The surface covered by the binder on its target, a bacterial YcfA family protein, was largely helical, a stretch of aromatic and aliphatic side chains interspersed with charged ones. The starting design was a minibinder of 79 residues that laid its first and third helices against this surface.

Target sequence: MSKTYFAGLDKNVITTYSYKMTKREKLLSRAKNNPKDLTFDEFQTLLRHAGWTFDHQKGSHQIWYSPNRRRLPVQPGKNGKAKGYQVEQFLVALMEETDGET

Starting binder: SEDDEILDTLVNAYDQIRDAVEEAHEAGVVTERMYRRVKRIMREFRRLARRARRALPIEKMDLLSKMIKDLQRILEIVM

Predicted starting complex, target first:
Amino acid sequence: MSKTYFAGLDKNVITTYSYKMTKREKLLSRAKNNPKDLTFDEFQTLLRHAGWTFDHQKGSHQIWYSPNRRRLPVQPGKNGKAKGYQVEQFLVALMEETDGET
Amino acid sequence: SEDDEILDTLVNAYDQIRDAVEEAHEAGVVTERMYRRVKRIMREFRRLARRARRALPIEKMDLLSKMIKDLQRILEIVM
């Protein structure tokens, strides 16, 4: 009945972004529950999702900044993993920046 | 930014859905009960969109997720 009026809508856009946002939420949840579980690529993705920006490479370290210009050096761990303590440092910074209700 | 592009895309999808809902309601295809439920969700969507425009990235992510769910709920009601 109402199907004709809504036939031209691009529902795929909604489905695509629903999937994308769910994946982003799950990645953050994994980092919170087990910081040692992330690959380095996943950690970089998480940083980008949170609005952190890559600034430059310094030796083996990447220097990233938060939206509030908090600096975090990160580097790959063994076997393509993130270093758990660096993920923890990120999570602490993230909580402090959102806890202030900025 | 990527999240601002997502926001713009969701607002565009919302506008299309809104127009279709109004046309369907004027034609008598959507009941008054369905229309009232949808209008409440539309108001919530617009409030979230205004807040998302100025939110920090992590809050914006949460708001975008809620906006997507609002659009899905509207479509579930009218389709």

All structures and outcomes here came from computational prediction of the interface, and none was confirmed by experiment.

## Variant 1: A20L + I68V + L71F

A20L + I68V + L71F scored far below the starting design, which remained the running best. Binder Ala20 had rested on target Phe6, binder Ile68 on target Tyr17, Ser18 and Met21, and binder Leu71 on target Ile14. The variant could not be placed reliably on the target, so its contacts were unknown and no single swap could be blamed.

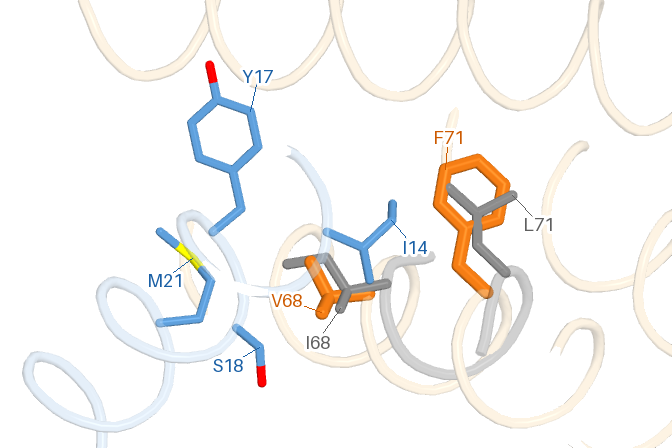
I68V and L71F beside target Ile14, Tyr17, Ser18 and Met21, with old side chains gray, new ones orange and target residues blue. These views use one predicted model apiece and draw its polar contacts as dashes; the text follows the consensus of the predictions, so the two can differ.

## Variant 2: I17Y

I17Y scored above the start and became the running best. In the binder's first helix, tyrosine kept isoleucine's packing against target Leu9 and added a hydrogen bond to the backbone of target Asp10. A ring tipped with a hydroxyl probably suited this loop, which offers both nonpolar surface and polar backbone groups.

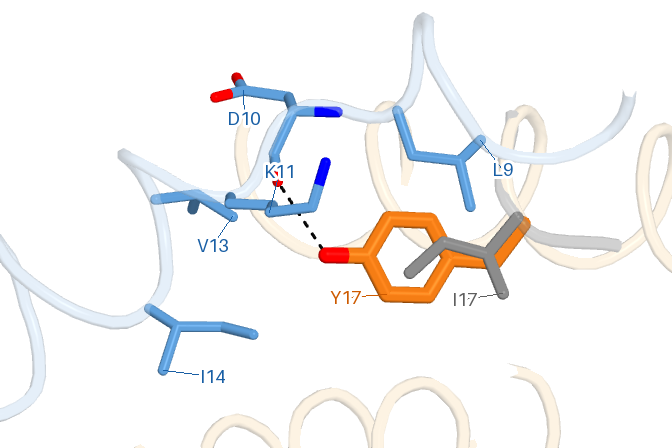
I17Y with target Leu9, Asp10 and Ile14.

## Variant 3: E2W

With E2W, the design scored far below the running best. Binder Glu2 had formed a salt bridge with target Lys20, whereas tryptophan lay against target Lys20, Arg24 and His49. The added bulk apparently could not replace charge pairing on this basic patch.

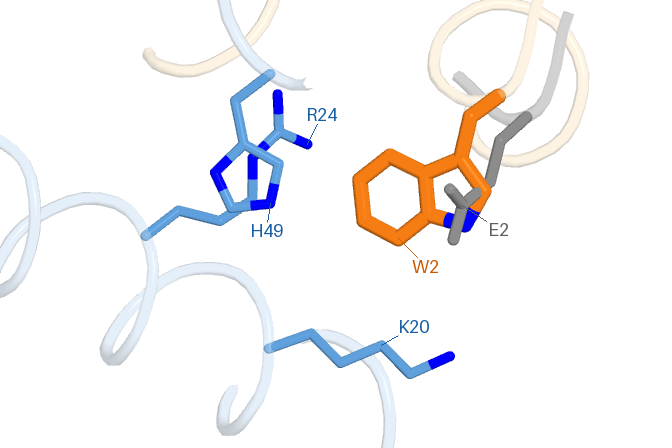
E2W near target Lys20, Arg24 and His49.

## Variant 4: V30A

V30A scored about level with the running best and was not kept. Shortening this binder loop residue removed its steady contact with target Phe6, suggesting that the contact contributed little.

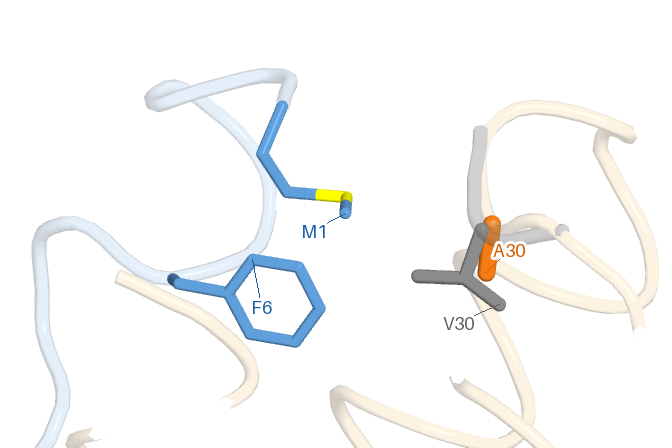
V30A alongside target Met1 and Phe6.

## Variant 5: L56P + D62H + I68V

Together, L56P + D62H + I68V scored above the running best, and all were carried forward. Binder His62 hydrogen-bonded to target Glu25, where the similarly acidic aspartate had held no stable contact. Binder Val68 still met target Ile14, Tyr17 and Ser18, while binder Pro56 gave up leucine's glancing contacts. The new bond may have helped, but this variant could not separate the swaps.

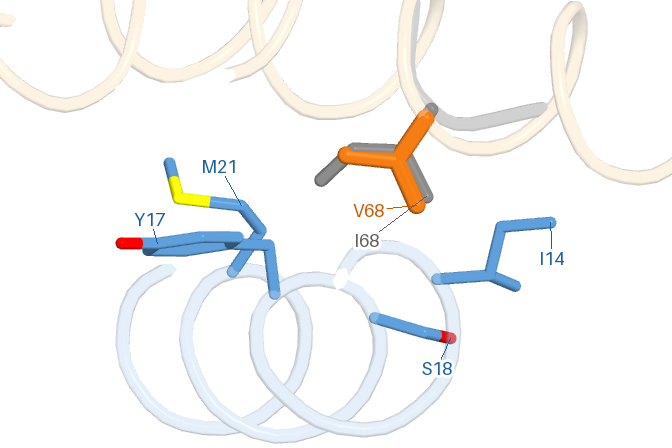
I68V with target Ile14, Tyr17, Ser18 and Met21.

## Variant 6: A20D

A20D scored above the running best and was adopted. Like alanine, aspartate in this first-helix position lay against target Phe6 and Leu9, and farther off, binder Met61 gained contact with target Leu28. No new polar bond appeared, so the contacts did not clearly explain the gain.

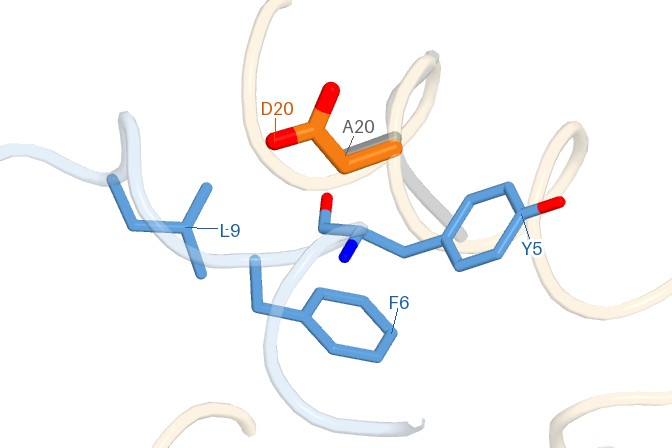
A20D beside target Tyr5, Phe6 and Leu9.

## Variant 7: Q16D + V29S + I58M

The combination Q16D + V29S + I58M scored far below the running best. At binder position 58, methionine kept target Ala50 and Leu94 but exchanged target Leu28 for Thr98. Binder Ser29 lost valine's contact with target Ser2, and binder position 16 still only grazed target Leu9. Losing the branched nonpolar side chains may have loosened the fit, though no swap was tested alone.

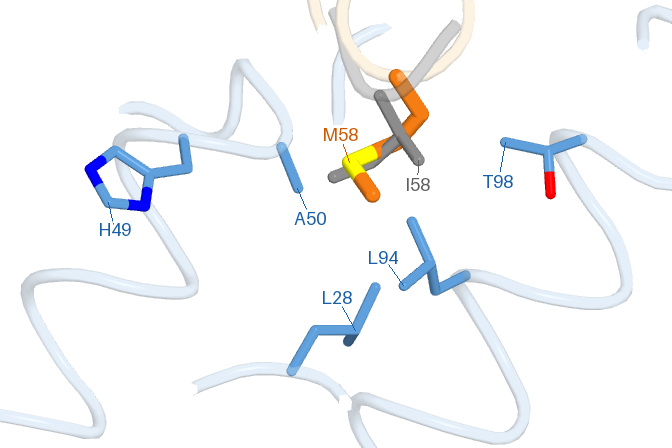
I58M among target Leu28, Ala50, Leu94 and Thr98.

## Variant 8: V68A

V68A scored far below the running best. Valine in the binder's third helix had touched target Tyr17 and Ser18, but alanine reached only the serine. Binder Leu10 also lost its contact with that tyrosine, so alanine was probably too small to sustain the packing around the ring.

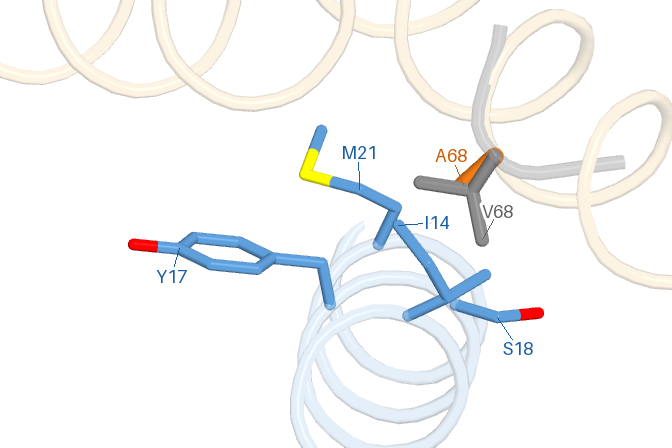
V68A facing target Ile14, Tyr17, Ser18 and Met21.

## Variant 9: L64M

Although chemically conservative, L64M scored far below the running best. Either side chain met target Met21, but nearby binder Met61 lost its contacts with target Met21 and Leu28. The longer, more flexible methionine may have disturbed its neighbors along the third helix.

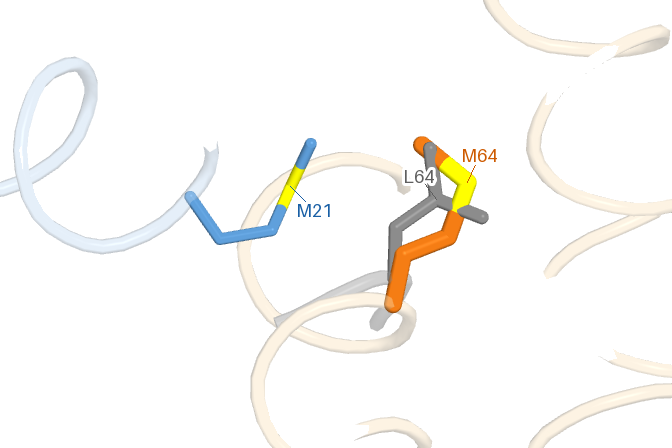
L64M next to target Met21.

## Variant 10: V68I

The reversal V68I scored below the running best, so valine stayed. Isoleucine touched more of the target, adding Ile14 and Met21, yet binder Leu10 lost target Tyr17 and binder Met61 lost target Leu28. Taken with the alanine result, this suggested a narrow size preference at position 68, with valine filling the space without crowding it.

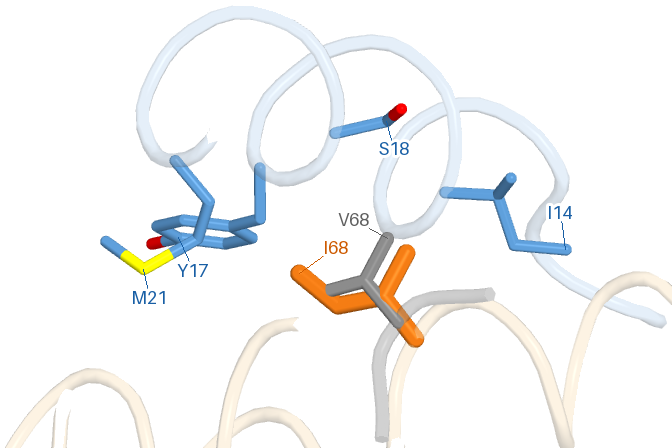
V68I against target Ile14, Tyr17, Ser18 and Met21.

## Variant 11: A27L

A27L scored roughly the same as the running best and was left behind. Both residues touched target Tyr5 from the end of the binder's first helix. Neither the extra bulk nor a new hydrogen bond from binder Glu23 to that tyrosine brought an evident benefit.

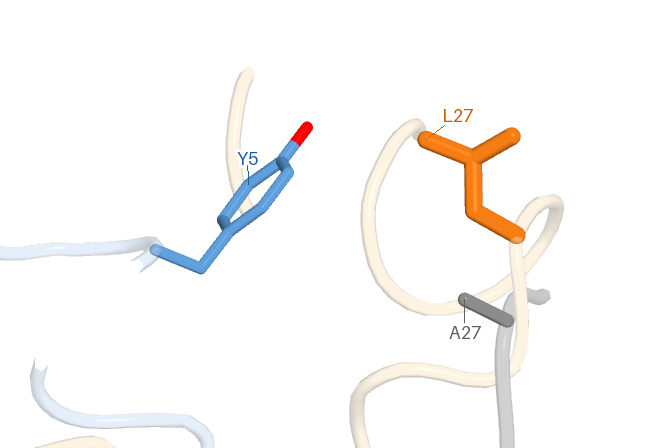
A27L beside target Tyr5.

## Variant 12: Y17I + R37E + V68I

Y17I + R37E + V68I scored below the running best. Binder Ile17 could not hydrogen-bond to the backbone of target Asp10, and binder Ile68 again reached target Met21. Position 37, in the binder's second helix, had no lasting target contact with either charge. The drop agreed with the earlier single swaps at 17 and 68, leaving the effect of R37E unknown.

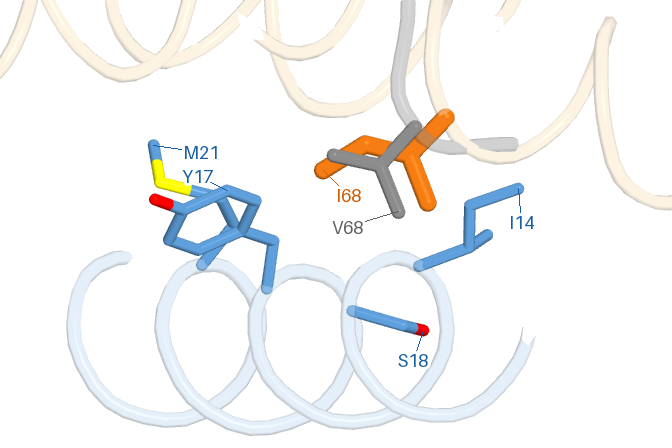
V68I with target Ile14, Tyr17, Ser18 and Met21.

## Variant 13: E23Q

E23Q scored on a par with the running best and was not adopted. Glutamine leaned on target Tyr5 as glutamate had, which suggested that the charge at binder position 23 mattered little.

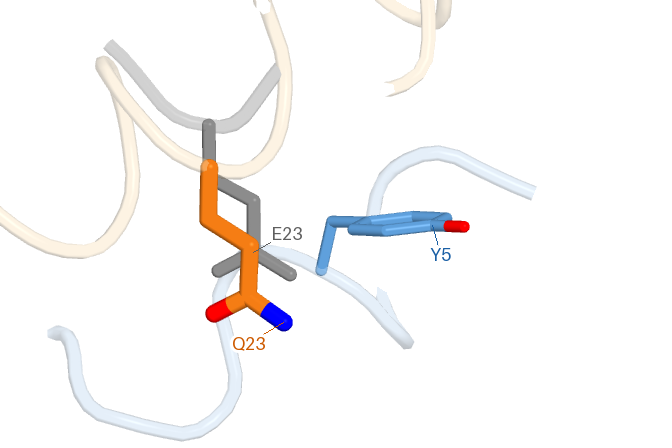
E23Q next to target Tyr5.

## Variant 14: H62K

With H62K, the binder scored far below the running best. Histidine had both packed against and hydrogen-bonded to target Glu25, whereas lysine only brushed target Glu25, Glu101 and Thr102. Opposite charge did not guarantee a salt bridge, and histidine's shape and bonding geometry probably counted for more.

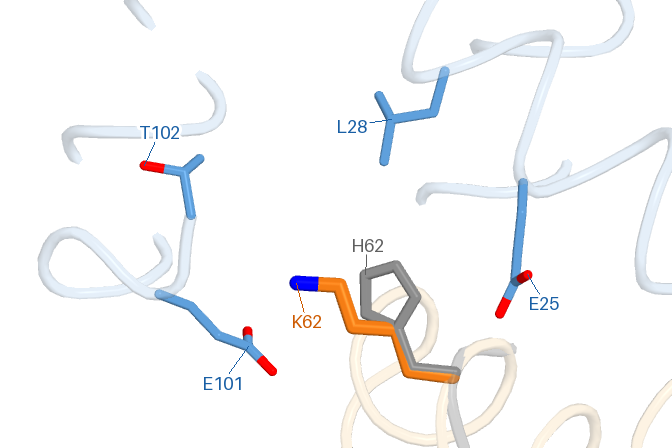
H62K near target Glu25, Leu28, Glu101 and Thr102.

## Variant 15: D20E + E23Q + A27V + P56R

D20E + E23Q + A27V + P56R scored above the running best and replaced it. Binder Arg56 reached from its loop to hydrogen-bond to the backbone of target Glu97. Binder Glu20 stayed on target Phe6 and Leu9, while binder Gln23 and Val27 only skimmed target Tyr5. The unchanged binder Gln16 gained hydrogen bonds to the backbone of target Gly8 and Asp10. These backbone bonds plausibly helped, but the credit belonged to the swaps as a set.

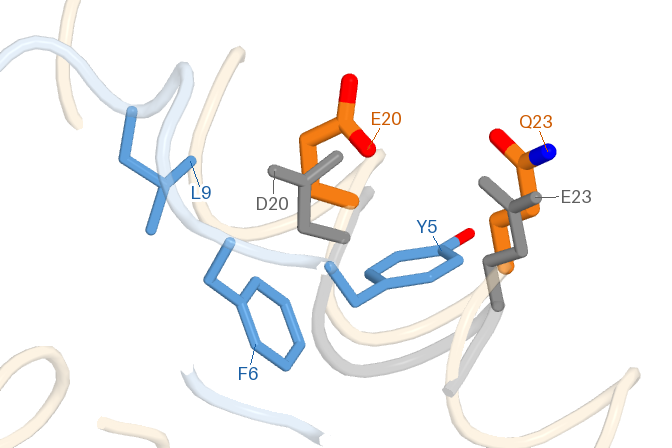
D20E and E23Q with target Tyr5, Phe6 and Leu9.

## Variant 16: E2D + V21T + H62M

E2D + V21T + H62M scored far below the running best. The shorter binder Asp2 lost the salt bridges to target Lys20 and Arg24, and the more polar binder Thr21 hardly reached target Phe6. Binder Met62 lost histidine's hydrogen bonds to target Glu25 and the backbone of target Thr102. Any of these losses could have contributed.

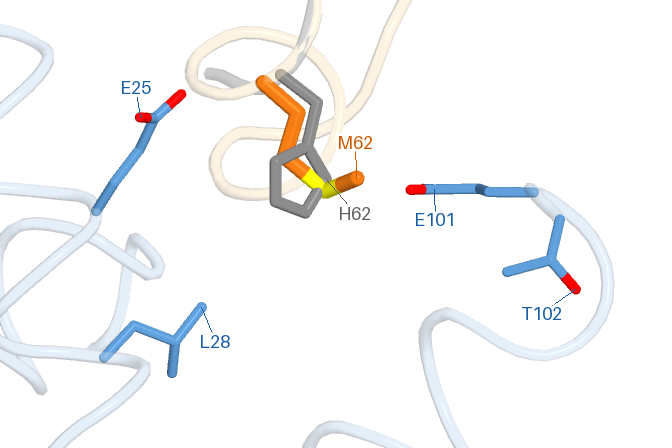
H62M near target Glu25, Leu28, Glu101 and Thr102.

## The resulting design

Variant 15 was the overall best and scored far above the start, with a confidently predicted interface. It carried I17Y + A20E + E23Q + A27V + L56R + D62H + I68V.

Final binder: SEDDEILDTLVNAYDQYRDEVEQAHEVGVVTERMYRRVKRIMREFRRLARRARRARPIEKMHLLSKMVKDLQRILEIVM

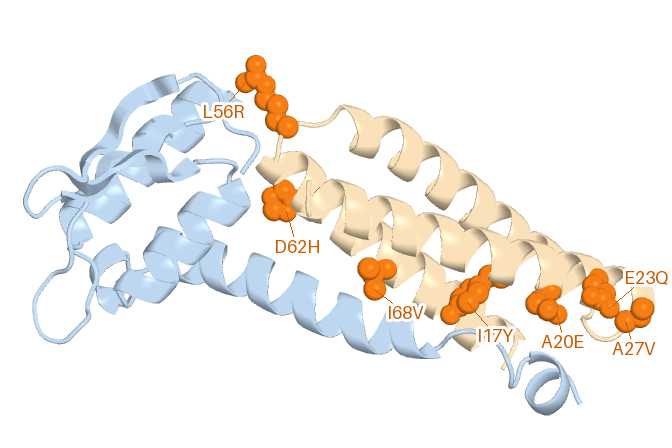
The whole final complex, with the target pale blue, the binder pale orange and side chains that differ from the start as orange spheres.

## What this target wants

The predictions favored closely fitted nonpolar side chains along the binder's third helix: valine at 68 against target Tyr17 and Ser18, leucine at 64 against target Met21 and, less certainly, isoleucine at 58 against target Leu28, Ala50 and Leu94.

Around that packing, they favored polar groups able to reach a partner: binder Glu2 for target Lys20 and Arg24, binder Tyr17 for the backbone of target Asp10, and binder His62 for target Glu25. Aspartate was preferred to alanine at binder position 20, while binder Glu20 and Arg56 were supported only as part of a combination. Binder positions 23, 27 and 30 tolerated the swaps tried.

The predictions argued against tryptophan at binder position 2, lysine at 62, methionine at 64, and alanine or isoleucine in place of valine at 68, even where the new side chain touched more of the target.